# Shaping a minibinder against a DUF7710 protein

The target is a DUF7710 domain-containing protein from Desulfovibrio cuneatus. Its site offers an exposed strand, an aromatic patch, a pair of histidines and several loops.

Target sequence: MIHSNEIIFVWVFTAPGGQFPGGVFHSKTAAEVWIKKYNLTGTLTKYPVNIGAFDFAVEKGWYKPKEGKYSSDFIAKFSCASMEHYHFEDGDYS

Starting minibinder, 93 residues: MKKILKAKIIAIDENTGNEVYLDVEYDLKTDEQIVNSSADFSLLNGIKSEILKKILKHVVAAQPPDGQVIVFGGYQFTIKKLGKNKYELIVEK

Structure prediction before any mutation:
């Protein structure tokens, strides 16, 4: 049985209140270098590649879906704060 | 200057259909919160202080847009943004 399958992760940086990510990085270290370079404030979140946040949260057991009624809007607006993330203020972890 | 989040955590009482709420002030710098409840019912009374702190810290830091859904700690929070650091969170389990 393989528990560590081929899920690839990236790191996505979003400014406070920002709708669009400012950067996507293959490693946490790459993101940290860039955040420090510009003294950025925002959130850096680890995202699975090719798996939506709703599906990932269900797979991880962080969200229990209720019977079968999720609008497209709900799924599109879904996020999970149990996904690994870090907050930065002026380039430093906060 | 303090960084204060003012939030109202709102739920629907499943027995009566009425809204109930917690009024929360969260100080990002001290990690302290002050909570006032409108009524006693199981959903709002069951939210552990640590879960509340973590979701409020996340909201202050991320400043999510109106309508964002955030799941955490066994709860679903739907965001209503009233301003910078002023939020209503509609909570469901």
């Amino acid at each position: 049985m393989i528990h560590s399958n081929e899920i690839i992760f990236v790191w996505v940086f979003t400014a406070p209140g920002g709708q669009f990510p400012g950067g996507v990085f293959h490693s946490k270290t790459a993101a940290e270098v860039w955040i420090k370079k510009y003294n950025l404030t925002g959130t850096l979140t680890k995202y699975p590649v090719n798996i939506g946040a709703f599906d990932f949260a269900v797979e991880k057991g962080w969200y229990k879906p209720k019977e079968g009624k999720y609008s497209s809007d709900f799924i599109a607006k879904f996020s999970c704060a149990s996904m690994e993330h870090y907050h930065f203020e002026d380039g430093d972890y906060s | 200057m303090k960084k204060i989040l003012k939030a109202k955590i709102i739920a629907i009482d499943e027995n009566t259909g009425n809204e109930v709420y917690l009024d929360v002030e969260y100080d990002l710098k001290t990690d302290e919160q002050i909570v006032n409840s409108s009524a006693d019912f199981s959903l709002l009374n069951g939210i552990k202080s640590e879960i509340l702190k973590k979701i409020l810290k996340h909201v202050v830091a991320a400043q999510p847009p109106d309508g964002q859904v955030i799941v955490f700690g066994g709860y679903q929070f739907t965001i209503k943004k009233l301003g910078k650091n002023k939020y209503e969170l509609i909570v469901e389990k």

At the start, the binder's fourth strand pairs with the target backbone from K77 to A81, beside target Y63, F74 and F78. The binder's second helix lies across target H85 and H87 and ends near target P16 and G17. Every structure and binding outcome here comes from prediction, not measurement. Each mutant carries one or more replacements in the binder and is compared with the baseline, the best design so far.

## The paired strand and the second helix

Problem: Binder V71 rests against target Y63, F78 and C80 while pairing with the backbone of S79 and A81. If you try V to T at position 71, what outcome do you anticipate?

Solution: A large predicted decline, with no reliable placement on the target. Threonine is about the size of valine, so the likely trouble is its hydroxyl entering a nonpolar patch.

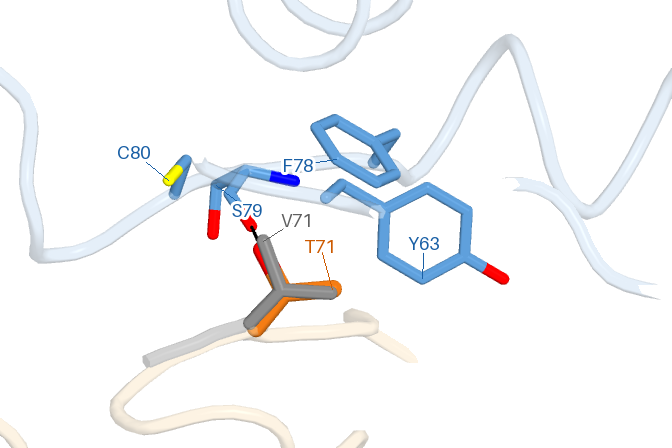
V to T at position 71, with the old side chain gray, the new one orange, and target Y63, F78, S79 and C80 blue. These views use one predicted model apiece and draw its polar contacts as dashes; a bond that most other predictions lack is treated as absent in the text.

Problem: Binder A61, in the second helix, leans on target H87. With A to G at position 61, does the mutant bind more tightly than the baseline?

Solution: No, predicted binding is essentially unchanged, and alanine stays. Glycine only grazes target P16, T43 and H87, while binder H58 gains a hydrogen bond to H87, perhaps offsetting the missing methyl.

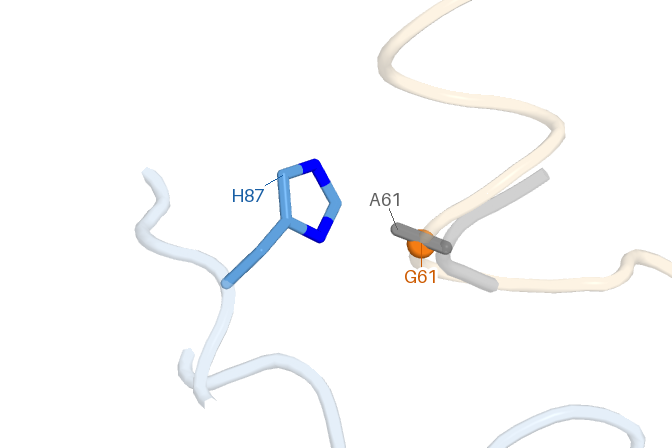
A to G at position 61, beside target H87.

Problem: Binder Q63, in the loop after that helix, touches target P16 and shares a backbone hydrogen bond with G17. Does Q to Y at position 63 represent an improvement?

Solution: No, a predicted regression. Tyrosine keeps the bond and lies against both target residues, so the contacts do not explain the loss.

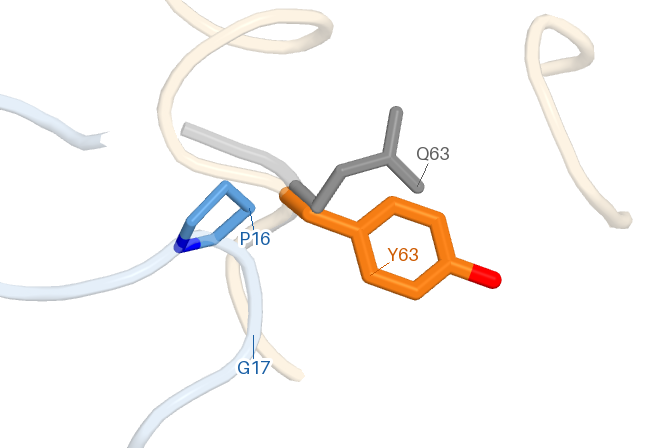
Q to Y at position 63, with target P16 and G17.

Problem: Binder H58, in the second helix, presses against target H85 and hydrogen-bonds to it. Suppose H to D at position 58 is present. Does this become a poorer binder?

Solution: No, a better one by prediction, and it becomes the baseline. Aspartate hydrogen-bonds to both target H85 and H87, and a carboxylate plausibly suits two histidines that can donate such bonds. Binder K54 and K57 also gain contacts with the pair, although binder Q63 loses its bond to target G17.

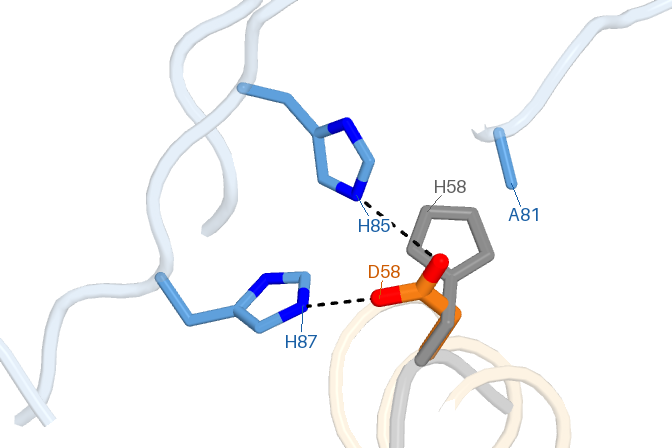
H to D at position 58, with target A81, H85 and H87.

Problem: Binder I55, in the helix, skims target A81. Binder V69 pairs with the target strand and sits against its F74 and F78. If we swap in I to Y at position 55 and V to N at position 69, does the binder hold on any differently?

Solution: Yes, it is predicted to lose hold badly, and no dependable complex emerges. A polar asparagine may suit the aromatic patch poorly, or tyrosine may crowd the interface; this mutant cannot separate the two.

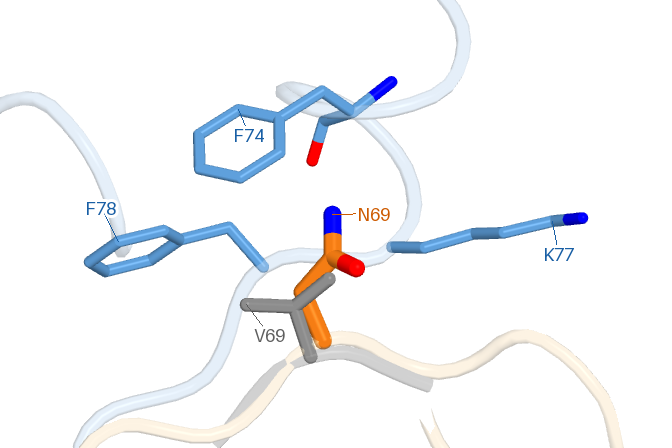
V to N at position 69, laid onto the earlier design's pose, with target F74, K77 and F78.

## The rim and the end of the helix

Problem: Binder L28 sits in a loop without lasting target contact. After L to K at position 28, how well does this binder bind?

Solution: Probably better than before, the prediction says, and the replacement joins the baseline. Lysine forms a salt bridge with target E89, suggesting that a long, positive side chain can exploit a charge that leucine cannot.

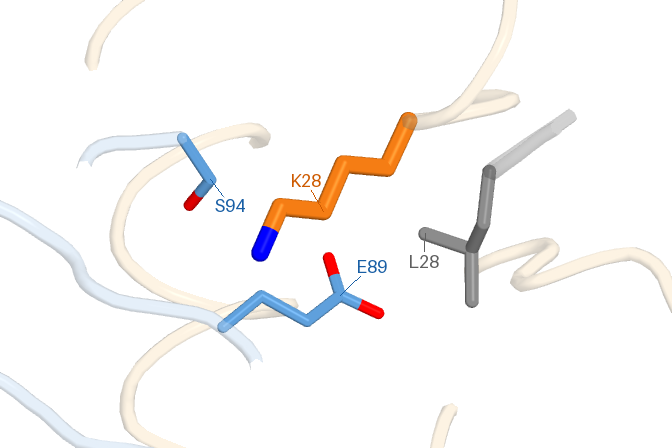
L to K at position 28, with target E89 and S94.

Problem: Binder A62, at the helix end, shares a backbone hydrogen bond with target G17. If you try A to Q at position 62, what do you anticipate?

Solution: Essentially no predicted change, so alanine stays. Glutamine keeps the bond and reaches target T43 and H87. There seems to be room here, but little reward for filling it.

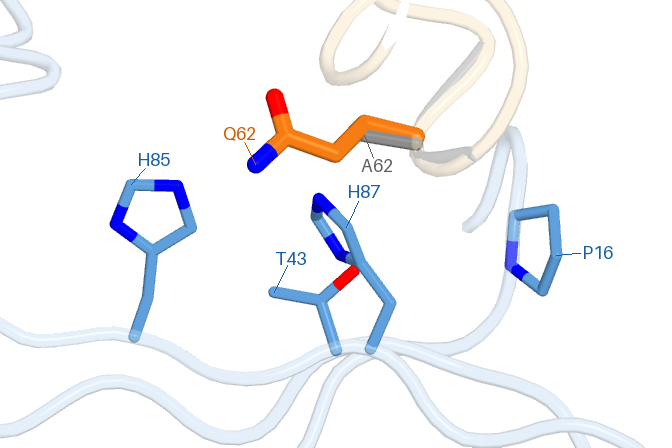
A to Q at position 62, with target P16, T43, H85 and H87.

Problem: Binder K3, in a loop, forms a salt bridge with target E89, and binder A61 touches target H87. With K to G at position 3 and A to G at position 61, is binding tighter?

Solution: No; computed binding is far weaker. That salt bridge disappears, G61 hardly reaches H87, and binder K54 and D58 lose their hydrogen bonds to the histidines, though binder V69 gains contact with target K77. Glycine at 61 alone is neutral on the starting design, so the cause may be position 3, the combination, or a greater need for a firm helix with D58 present.

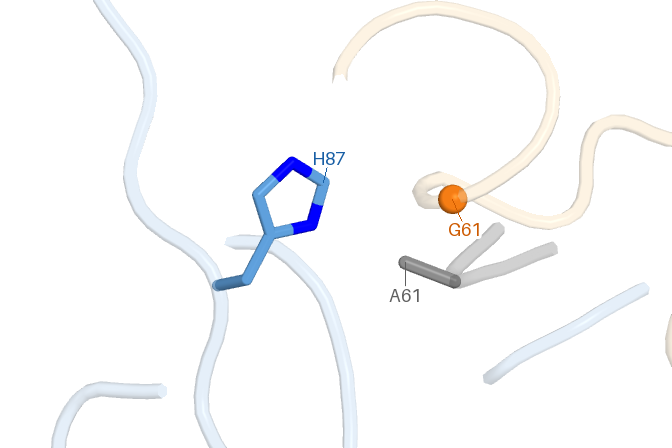
A to G at position 61 in the double mutant, beside target H87.

## Side chains along the strand and helix

Problem: On the paired strand, binder V69 meets target F74 and F78, while binder I70 brushes target S79 and A81. Do V to M at position 69 and I to L at position 70 represent an improvement?

Solution: No, a computed regression. Leucine settles closer to S79 and A81, but methionine loses F78, and binder E92 loses its salt bridge with target K66. Backbone pairing survives, hinting at poorer side-chain fit from either replacement or both.

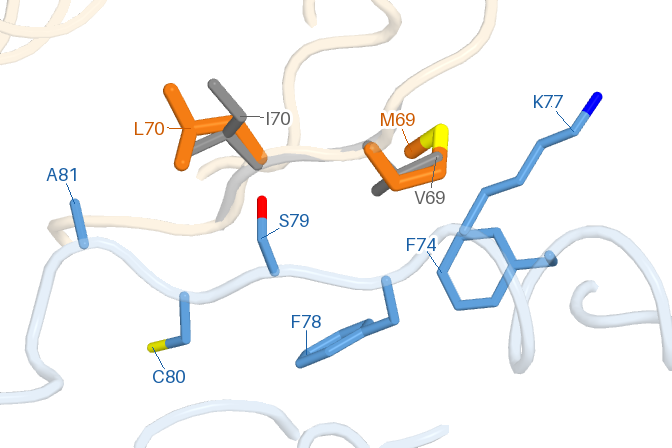
V to M at position 69 and I to L at position 70, with target F74 and K77 through A81.

Problem: Binder K57, in the helix, lightly touches target H87 and S94, and binder Q63 rests on target P16. Suppose K to R at position 57 and Q to L at position 63 are present. Is this a poorer binder?

Solution: Yes, a poorer one in the prediction. Arginine hydrogen-bonds to the target backbone at S94, leucine keeps P16 and regains the backbone bond to G17, and binder P65 meets target Q19. These added contacts leave the decline unexplained.

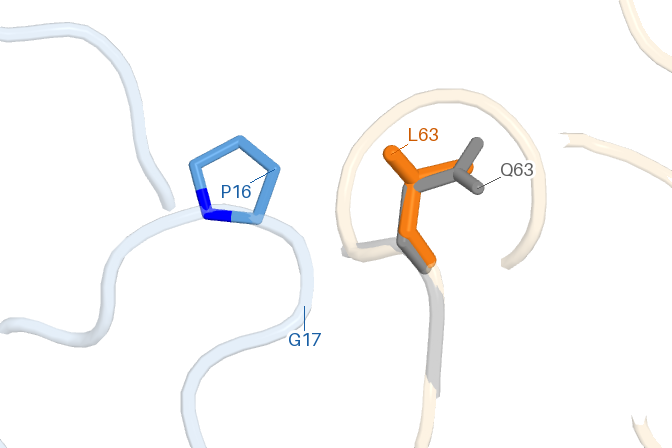
Q to L at position 63, with target P16 and G17.

Problem: Binder K54, in the helix, hydrogen-bonds to target H85. If we swap in K to R at position 54, does the binder hold on any differently?

Solution: Not really; the modelled hold is much the same, and lysine stays. Arginine bonds to the backbone of target A81 instead, apparently an even trade.

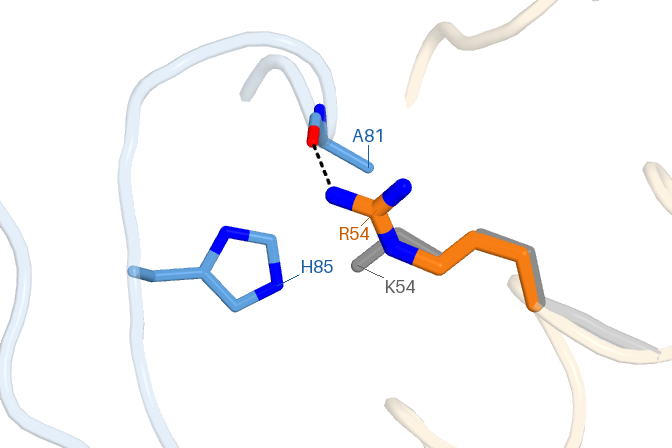
K to R at position 54, with target A81 and H85.

Problem: Binder Q68, on the paired strand, hydrogen-bonds to target S79 and the backbone of K77. The binder's terminal K93 grazes target K66. After Q to R at position 68 and K to Q at position 93, how well does it bind?

Solution: Probably about as well as before, by prediction, and neither is kept. Arginine gives up both bonds and binder V69 slips off target F78, while the backbone of Q93 bonds to K66. That gain may balance the losses.

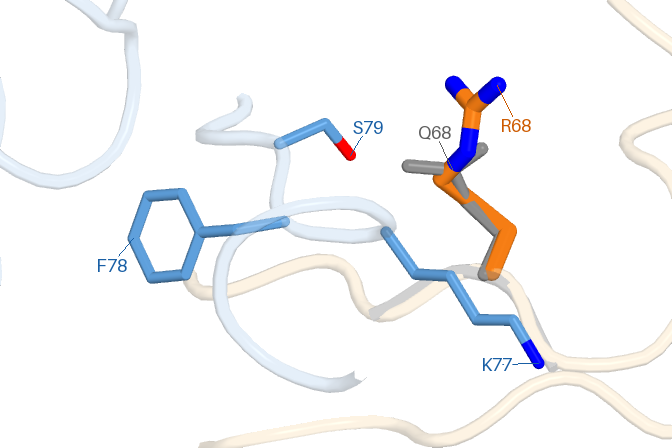
Q to R at position 68, with target K77, F78 and S79.

## The histidine pair and its surroundings

Problem: Binder D58 bonds to target H85 and H87, and binder Q63 touches target P16. If you try D to R at position 58 with Q to E at position 63, what do you anticipate?

Solution: A predicted decline. Glutamate still touches P16, but arginine only skims the histidines and target T43 and T45. Binder K54, Q68 and E92 also lose polar contacts. Removing the aspartate is a plausible cause, though position 63 may contribute.

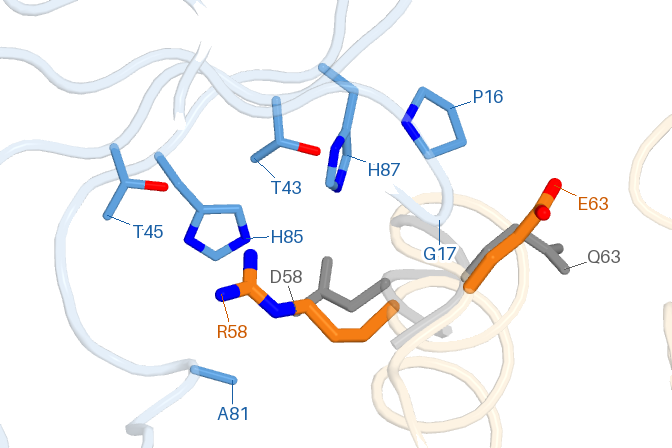
D to R at position 58 and Q to E at position 63, with target residues including P16, T43, T45, H85 and H87.

Problem: Binder A62 bonds to target G17 through its backbone. With A to G at position 62, does the mutant bind more tightly?

Solution: No; predicted binding is much weaker. The bond is gone, leaving faint contact with target P16, G17, T43 and H87. Since alanine and glutamine both preserve it, glycine's flexibility probably loosens the helix end.

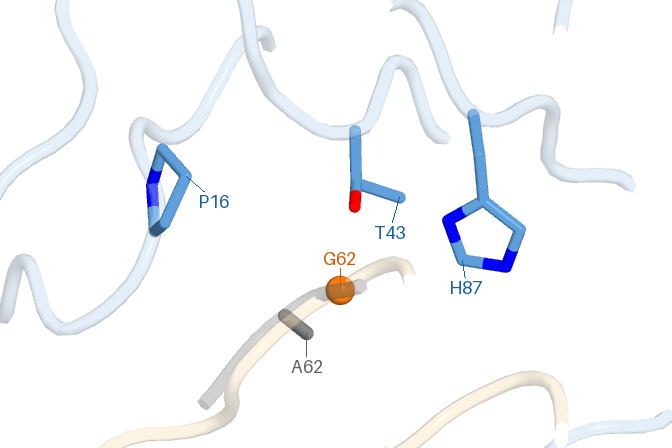
A to G at position 62, with target P16, T43 and H87.

Problem: Binder A61 leans on target H87, while binder I79, in the fifth strand, makes no consistent target contact. Do A to Y at position 61 and I to T at position 79 represent an improvement?

Solution: Yes, a predicted improvement, and both enter the baseline. Tyrosine spreads across target H87, E89 and S94, while threonine stays out of the interface. The broad ring is the likelier explanation, but neither replacement is tested alone.

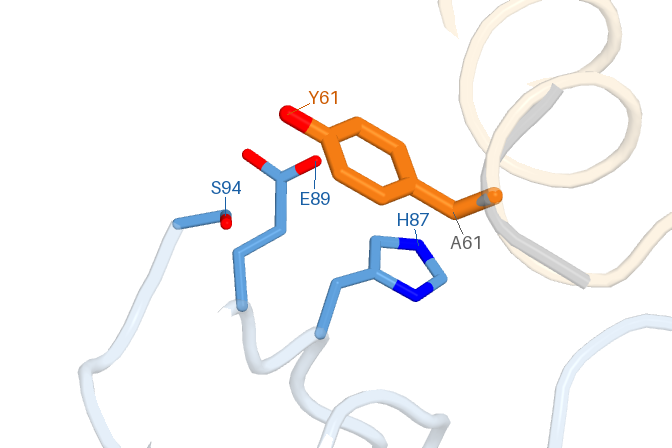
A to Y at position 61, with target H87, E89 and S94.

Problem: Binder I70, on the paired strand, only brushes target S79 and A81. Suppose I to S at position 70 is present. Does this become a poorer binder?

Solution: Yes, a poorer one as modelled, so isoleucine stays. Serine brushes the same residues, but hydrogen bonds vanish from binder K54 to target H85 and from binder Q68 to target S79. Isoleucine, branched close to the backbone, may help the strand keep its shape.

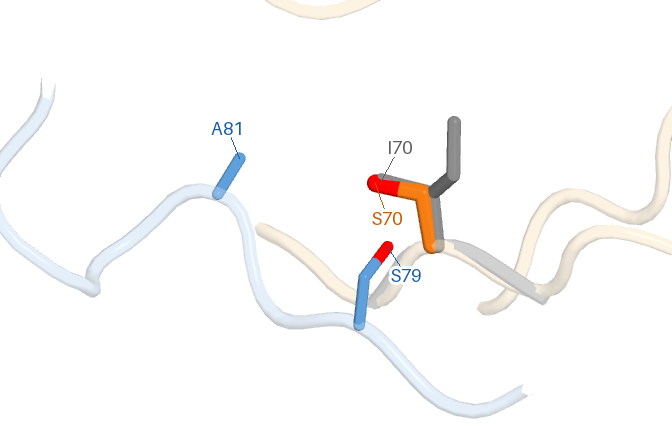
I to S at position 70, with target S79 and A81.

## The whole interface

The best design carries L to K at position 28, H to D at position 58, A to Y at position 61 and I to T at position 79. It is predicted to bind far better than the start, with a confidently modelled interface.

Final sequence: MKKILKAKIIAIDENTGNEVYLDVEYDKKTDEQIVNSSADFSLLNGIKSEILKKILKDVVYAQPPDGQVIVFGGYQFTTKKLGKNKYELIVEK

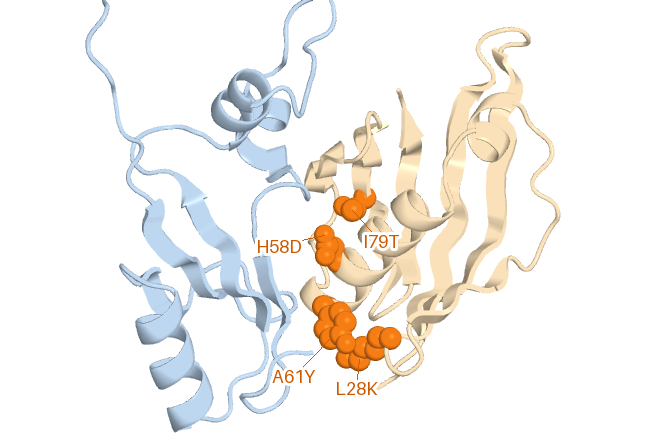
The final complex, with the target pale blue, the binder pale orange and side chains that differ from the start as orange spheres.

The predictions favor a binder strand paired with the target backbone, with compact nonpolar valines at 69 and 71 facing the aromatic patch and isoleucine between them. Along the binder's helix, they favor aspartate at 58 for target H85 and H87, and alanine or glutamine at 62 to preserve the backbone bond to target G17. Tyrosine at 61 is favored too, at least alongside threonine at 79. At the rim, lysine at binder position 28 complements target E89.

They disfavor small polar side chains at binder positions 70 and 71, glycine at 62 and tyrosine at 63. On the less certain evidence of double mutants, they also argue against replacing binder K3 or V69, or putting arginine at 58.